# Swapping residues in an antibody against a bacterial monooxygenase

The surface this antibody covers combines a helical stretch, neighboring strands and nearby loops, with hydrophobic side chains set among polar and charged ones. It belongs to an antibiotic biosynthesis monooxygenase from Pseudomonadota.

Target sequence: MRIAQLVIDPAQLAAYHAAVKEEMADSVRLEPGVLSIYSVAEKDHPNRLHFFEIYADDAAYRSHIASAHFQKYVKATQSMIMSRVLIETEPVQLSTQTGR

Starting antibody Fv: VH: QVQLQQSDAELVKPGASVKISCKASGYNIYGYFIHWVKQKPEQGLEWIGYIAQWLEQIKYNEKFKGKATLTADKSSSTAYMQLNSLTSEDSAVYFCKMTPGFYWGQGTTLTVSS VL: DIVMTQSQKFMSTSLGNRVSVTCKASQNVGNHVAWFQQKPGQSPKTLIYSASLRYSGVPDRFTGSGSGTDFTLTINNVQSEDLAEYFCQQYYDLSLTFGGGTKLEIK

The two are predicted to dock like this:
């Protein structure tokens, strides 16, 4: 599992949302190894985004970062991002309700 | 605030190797692209390559394949460029550049003199 | 490779004037262009990114315009501290390329 914490240039926030939504939709649609990917913005700082990313294994992650849709997102958003903190994590508990 | 601190100027003989460092403070280099750029006096900027540890990618300008080797150490937040088989054509100022955020190091002057 | 061309190597102007530095890309790069200022003995400093957005701390007399293949950095009300060399750069590709530079002289 991985956590990403991004600060987005406020002047480009709408463009960033369009790019990241496309990438996230493509990841789930094209990659069975991307089990879950969520992005949220802080209510009081809408340009501060947090990502939770669950991959089936390391090979799934490596396939994801090598994918055409992810590379497109990386190229499109480099100038929109002010900082990126990437955190590798071990799950403690992952829970979801069926049918949601 | 991000600051990129490069290693000191080097004076070396032809045929030697040199390893230039670029240490990031403020943010760790892991989520970033670390680019290296060459500038000779009175000349433009020439891209050497990048290392992006978070993508497991290293890419070189074809002109610098075999000349330059890029590495990085996440724990020390430091990127490195090794230049091999030095000649007078390698005498230049070398910059590291970190993206996103468009940060530049202060430059490292390399002088290759016989 | 994407070639970035700055056709003017040198430009001369007077204090208070407007000057425009041009840059042409060999292919469509969208808005993925940055402009840098470099003074002798210093590292480049970012002025403009995304073709038209000013970097933090850059005076508003610096403006960027253009998209696709043709880009312009405009310096309004030129000041003595604007004596520098100006470079464009594309980042449409992760393999960066730079314009040849334009040296601005202040009379």
């Amino acid at each position: 599992m991985r956590i990403a914490q991004l600060v987005i240039d406020p002047a480009q926030l709408a463009a960033y949302h369009a790019a990241v939504k496309e990438e996230m939709a493509d990841s789930v649609r094209l990659e069975p190894g991307v089990l879950s990917i969520y992005s949220v913005a802080e209510k009081d700082h809408p340009n501060r985004l947090h990502f939770f990313e669950i991959y089936a294994d390391d090979a799934a992650y490596r396939s994801h970062i090598a994918s055409a849709h992810f590379q497109k997102y990386v190229k499109a958003t480099q100038s929109m991002i002010m900082s990126r903190v990437l955190i590798e994590t071990e799950p403690v508990q992952l829970s979801t309700q069926t049918g949601r | 605030q991000v600051q990129l601190q490069q290693s000191d100027a080097e004076l070396v003989k032809p045929g030697a190797s040199v390893k230039i460092s670029c240490k990031a403070s403020g943010y760790n280099i892991y989520g970033y692209f670390i680019h290296w750029v060459k500038q000779k006096p009175e000349q433009g900027l020439e891209w050497i390559g990048y290392i992006a540890q978070w993508l497991e990618q290293i890419k070189y300008n074809e002109k610098f394949k075999g000349k330059a080797t890029l590495t990085a150490d996440k724990s020390s937040s430091t990127a490195y460029m090794q230049l091999n088989s030095l000649t007078s054509e390698d005498s230049a100022v070398y910059f590291c550049k970190m993206t996103p955020g468009f940060y530049w190091g202060q430059g490292t002057t390399l002088t290759v003199s016989s | 490779d994407i070639v970035m061309t700055q056709s003017q190597k040198f430009m001369s102007t007077s204090l208070g004037n407007r000057v425009s530095v041009t840059c042409k890309a060999s292919q469509n790069v969208g808005n993925h262009v940055a402009w840098f200022q470099q003074k002798p003995g210093q590292s480049p400093k970012t002025l403009i990114y995304s073709a038209s957005l000013r970097y933090s701390g850059v005076p508003d007399r610096f403006t960027g315009s253009g998209s696709g293949t043709d880009f312009t950095l405009t310096i309004n009300n030129v000041q003595s501290e604007d004596l520098a060399e100006y470079f464009c750069q594309q980042y449409y590709d992760l393999s960066l390329t730079f314009g040849g530079g334009t040296k601005l002289e202040i009379k």

Binder residues are marked HC (heavy chain) or LC (light chain), and unmarked residues are the target's. Numbering is sequential along each chain. Each design is compared with the parent, meaning the best design so far. All structures and binding outcomes here are computed, with nothing measured.

## Design 1: HC W54E

Q: HC W54 rests against F70, R84 and L86, and its backbone hydrogen-bonds to Y61. Is HC W54E predicted to bind better or worse?

A: Far worse. The antibody can no longer be placed reliably on the target. A charged glutamate probably cannot replace the broad ring covering this largely hydrophobic patch.

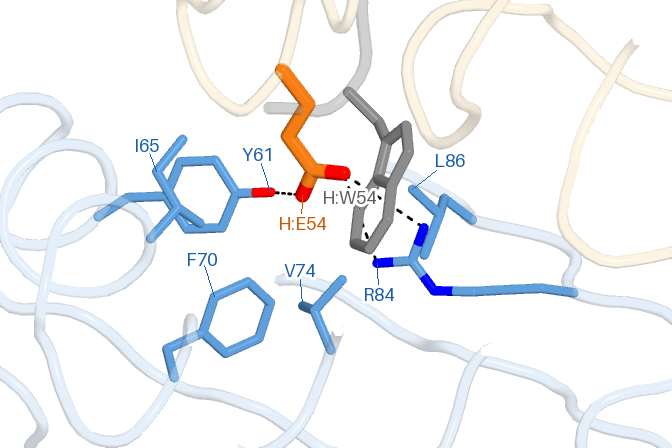
HC W54E near Y61, F70, R84 and L86, with the old side chain gray, the new one orange and target residues blue. The close-ups each come from a single predicted structure, whose polar contacts are dashed; the description keeps to bonds found in a majority of the models.

## Design 2: HC F33N

Q: HC F33 leans on V74. Would HC F33N be worth keeping?

A: Not especially; predicted binding barely changes. Asparagine finds no lasting partner, while HC P100 gains contact with R84 and other neighbors rearrange. The ring seems dispensable.

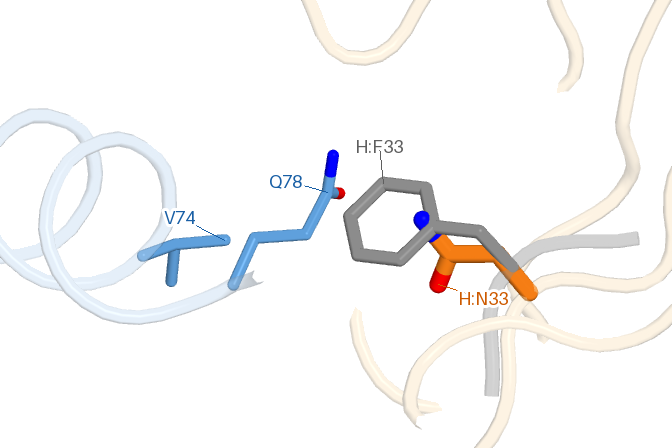
HC F33N beside V74 and Q78.

## Design 3: HC P100L/F102S

Q: HC P100 touches I81, and HC F102 touches S79. Would you expect HC P100L/F102S to loosen the hold?

A: Yes, the modelled hold loosens. Leucine sits against S79, serine makes no stable contact, and hydrogen bonds from HC Y30 to R2 and HC Y32 to the R84 backbone disappear. The loop may lose its shape, though neither swap can be singled out.

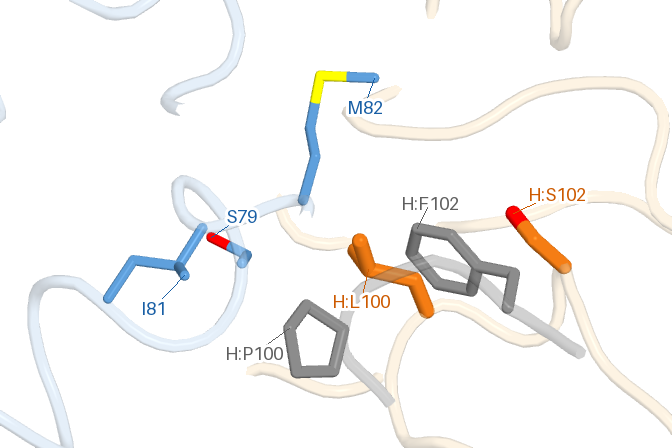
HC P100L/F102S near S79, I81 and M82, with the old binder laid onto the new pose.

## Design 4: HC T99S

Q: HC T99 only grazes Q78. Does HC T99S weaken binding?

A: No, predicted binding looks unaffected. Serine has no consistent contact, and the missing methyl group probably contributes little.

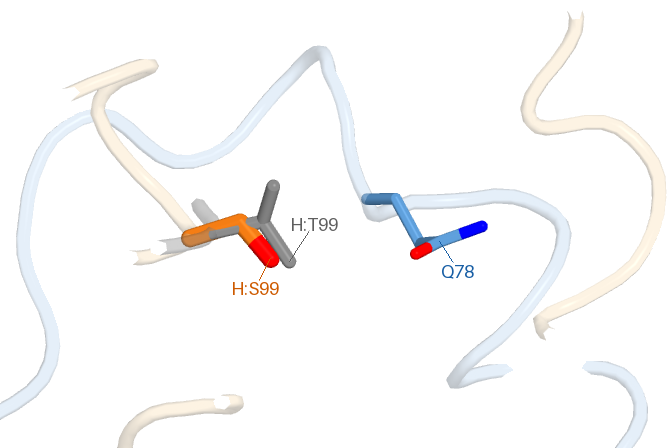
HC T99S beside Q78.

## Design 5: LC S95T

Q: LC S95 has no regular contact with the target. Should LC S95T bind better or worse than the parent?

A: Better; predicted binding improves, and this becomes the parent. Threonine also stays off the target, but the LC Y91 backbone gains a hydrogen bond to Q78. The branched side chain may help position the loop.

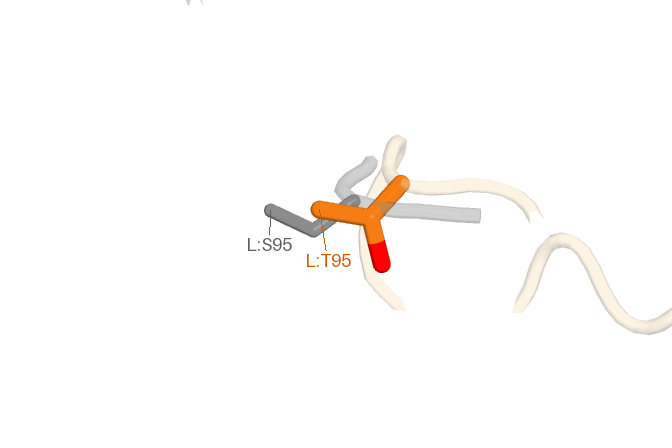
LC S95T, with no target residue close enough to draw.

## Design 6: LC H32K

Q: LC H32 lies against A76. If LC H32K were adopted, would it earn its place?

A: Not really; computed binding hardly moves, so the parent stays. Lysine hydrogen-bonds to the A76 backbone, apparently an even trade for the ring's contact.

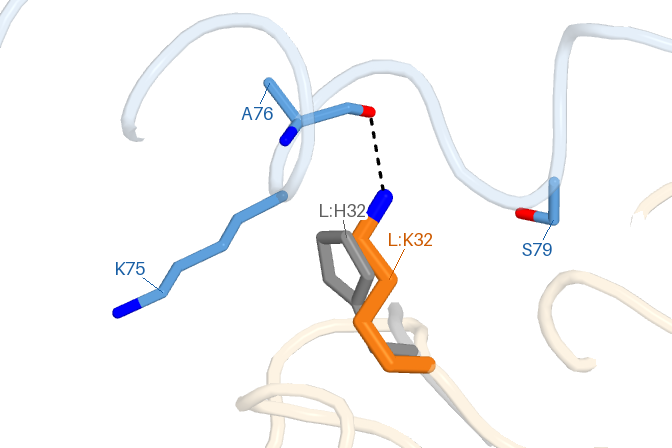
LC H32K near K75, A76 and S79.

## Design 7: HC G31Q/F33V

Q: The HC G31 backbone hydrogen-bonds to R84, and HC F33 touches V74. Would HC G31Q/F33V loosen the grip?

A: Yes, the predicted grip loosens sharply, and no dependable binding arrangement emerges. Since HC F33N is tolerated, suspicion falls on replacing glycine, although valine could also contribute.

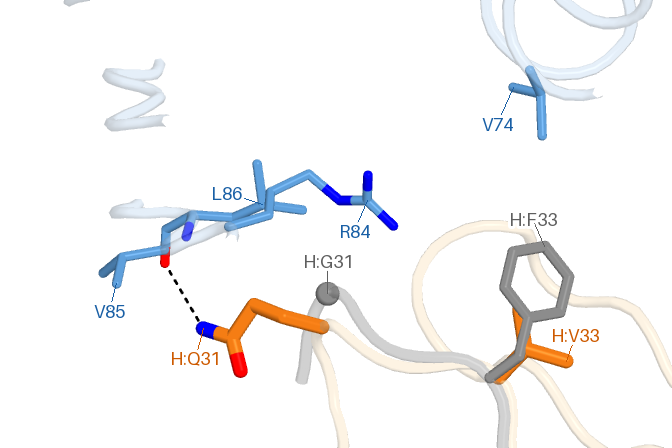
HC G31Q/F33V near V74, R84, V85 and L86.

## Design 8: HC F102H

Q: HC F102 rests on S79. Does HC F102H weaken binding?

A: Yes, it is predicted to. Histidine loses that contact, and hydrogen bonds from LC S50 to S79 and from LC Y91 to Q78 and S79 vanish, although HC F33 now reaches Q78. The more polar ring may unsettle the neighboring light chain.

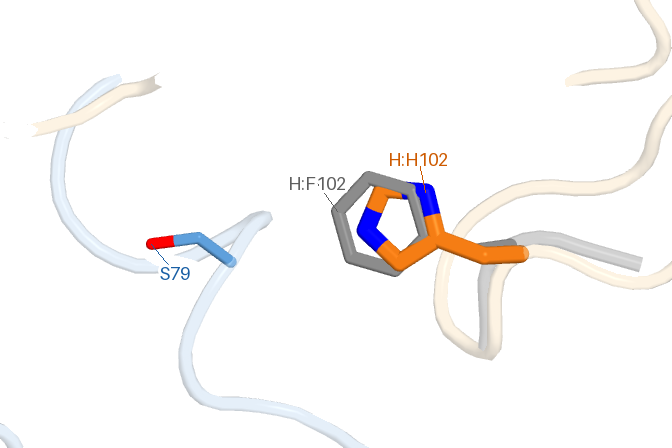
HC F102H beside S79.

## Design 9: HC T99N

Q: HC T99 just brushes Q78. Is HC T99N expected to bind better or worse than the parent?

A: Better; modelled binding improves, and the swap joins LC S95T in the parent. Asparagine makes no persistent target contact, so the contacts do not explain the gain.

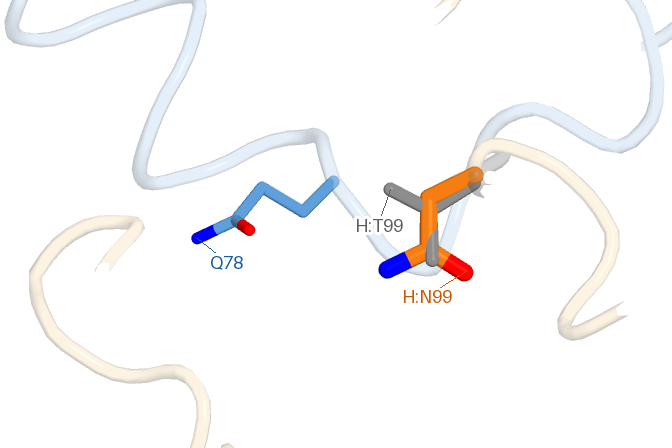
HC T99N beside Q78.

## Design 10: LC Y49D

Q: The framework residue LC Y49 lies against D9 and hydrogen-bonds to it. Would LC Y49D be worth keeping?

A: No, predicted binding declines steeply. Aspartate fails to engage the target. It is probably too short, and its negative charge may repel D9.

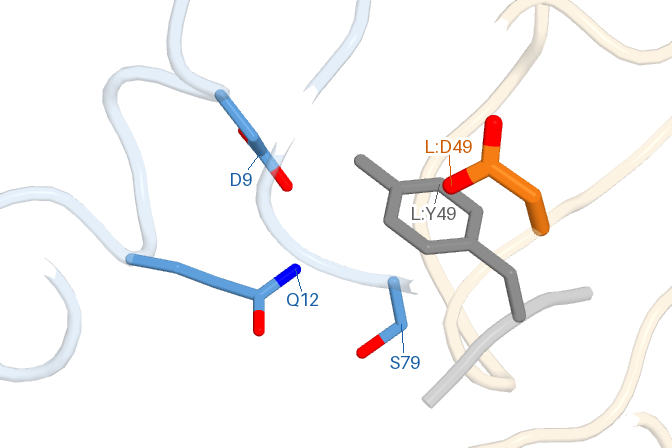
LC Y49D near D9, Q12 and S79.

## Design 11: LC S50N

Q: LC S50 hydrogen-bonds to Q12 and S79. Would you expect LC S50N to loosen the hold?

A: Yes, the computed hold loosens. Asparagine keeps the bond to Q12 but drops S79, and LC L53 loses touch with A11. The larger side chain may fit poorly between these target loops.

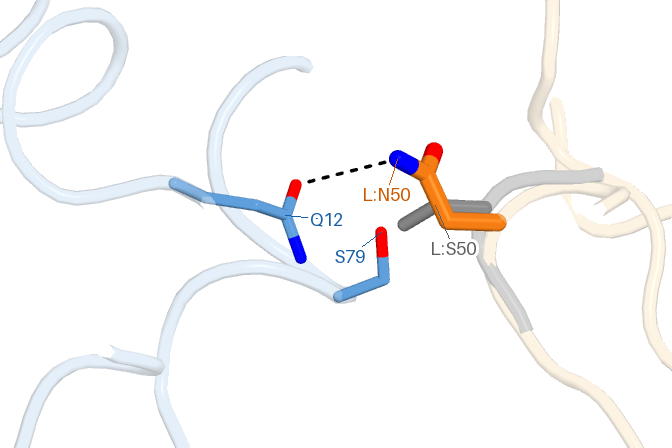
LC S50N beside Q12 and S79.

## Design 12: LC S50Y

Q: LC S50Y puts an aromatic ring in place of the same serine, the partner of Q12 and S79. Does it weaken binding?

A: Yes, predicted binding is far weaker. Tyrosine presses against both residues without hydrogen-bonding to either. Together with asparagine, this suggests a penalty that grows with size.

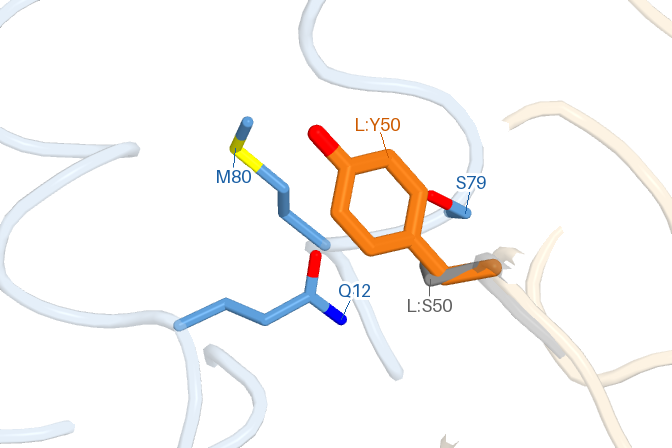
LC S50Y near Q12, S79 and M80.

## Design 13: HC Y27P/LC Y91S

Q: HC Y27 touches S83 and V85. LC Y91 lies against Q78 and S79, hydrogen-bonding to S79 and, through its backbone, to Q78. Does HC Y27P/LC Y91S bind better or worse?

A: Better, by prediction, and both swaps enter the parent. Proline has no lasting contact, while serine keeps the backbone bond and adds a side-chain hydrogen bond to Q78. LC H32 now reaches Q78 and LC L94 reaches V74, though LC S50 loses its bond to S79. The light chain may settle closer to the helix, but neither swap can be credited alone.

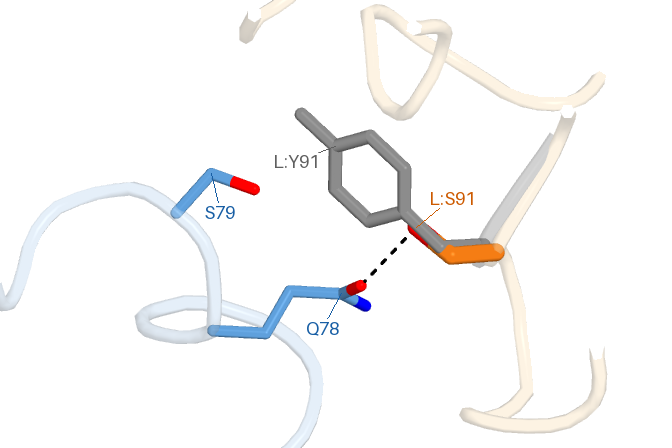
LC Y91S beside Q78 and S79.

## Design 14: HC G31Y

Q: HC G31 hydrogen-bonds to R84 through its backbone. Would HC G31Y be worth adopting?

A: No, modelled binding falls a long way. Tyrosine touches L86 and bonds to its backbone, but the R84 bond goes. HC Y30 also loses R2 and L86, and HC W54 loses its bond to Y61. As HC G31Q/F33V hints, there may be little room for a side chain here.

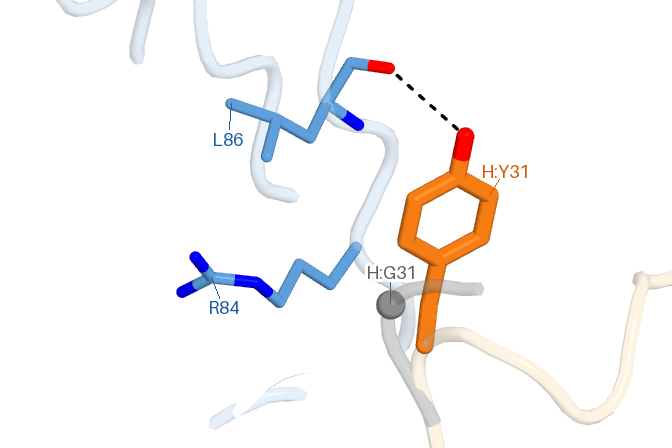
HC G31Y beside R84 and L86.

## Design 15: HC N99H/LC L94N

Q: HC N99 has no stable target partner, while LC L94 nestles against V74, K75 and Q78. Would HC N99H/LC L94N loosen the grip?

A: Yes, the predicted grip loosens. Histidine touches Q78 and hydrogen-bonds to its backbone, but LC N94 only skims leucine's former partners, and HC L55 loses I65. Lost hydrophobic contact may outweigh the gains, though the swaps' effects cannot be separated.

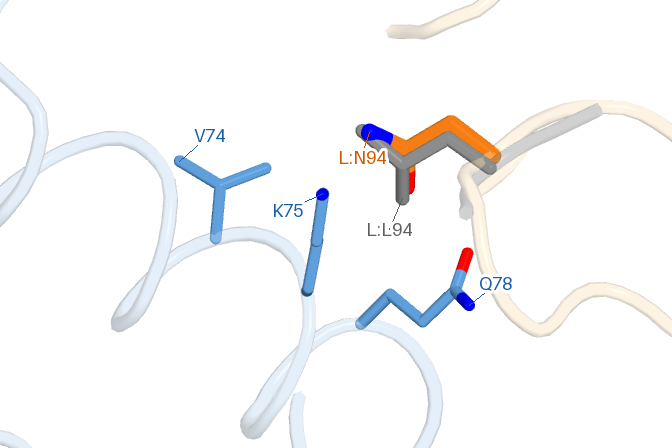
LC L94N near V74, K75 and Q78.

## Design 16: HC Y32L

Q: In the parent, HC Y32 makes only glancing contact with S83 and R84. Does HC Y32L weaken binding?

A: No, computed binding looks about the same, and the parent stays. Leucine has no firm contact, while HC F102 picks up M82. The tyrosine seems to add little here.

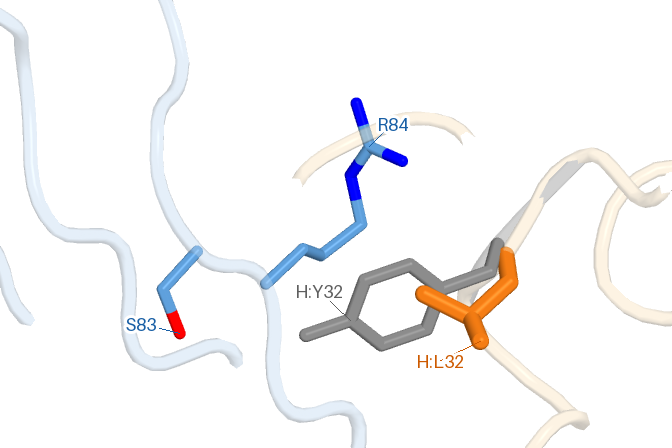
HC Y32L beside S83 and R84.

## The resulting design

The best design carries HC Y27P/T99N and LC Y91S/S95T. It is predicted to bind far better than the start, with a confidently modelled interface.

Final sequence: VH: QVQLQQSDAELVKPGASVKISCKASGPNIYGYFIHWVKQKPEQGLEWIGYIAQWLEQIKYNEKFKGKATLTADKSSSTAYMQLNSLTSEDSAVYFCKMNPGFYWGQGTTLTVSS VL: DIVMTQSQKFMSTSLGNRVSVTCKASQNVGNHVAWFQQKPGQSPKTLIYSASLRYSGVPDRFTGSGSGTDFTLTINNVQSEDLAEYFCQQSYDLTLTFGGGTKLEIK

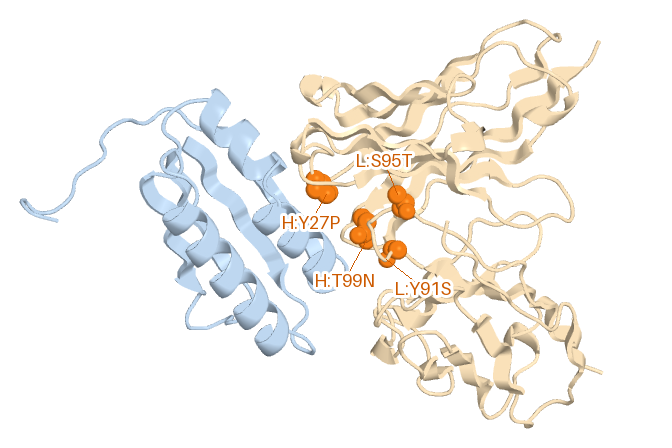
The whole final complex, with the target pale blue, the binder pale orange and side chains that differ from the start as orange spheres.

## What this target wants

On the heavy chain, the predictions favor a large aromatic at HC 54, covering F70, R84 and L86, and glycine at HC 31, whose backbone bonds to R84. Around them, HC Y30 meets R2 and L86, and HC L55 covers I65 and F70. Salt bridges join HC E56 to R62, HC K74 to E88 and LC D93 to K75. These surrounding positions are never swapped, so their importance is untested.

On the light chain, they favor tyrosine at LC 49 against D9 and a small serine at LC 50 beside Q12. Paired swaps give more tentative support to serine at LC 91 and leucine at LC 94, as well as proline at HC 27 and HC 100. Threonine at LC 95, asparagine at HC 99 and phenylalanine at HC 102 are preferred despite lacking firm target contacts in the final model, perhaps because they shape the loops. HC 32, HC 33 and LC 32 each tolerate a substitution.

The predictions argue against bulk at HC 31 or LC 50, acidic replacements for the rings at HC 54 or LC 49, and polar residues at HC 102. They also favor judging a swap by the whole interface, since a new hydrogen bond can come at the expense of neighboring contacts.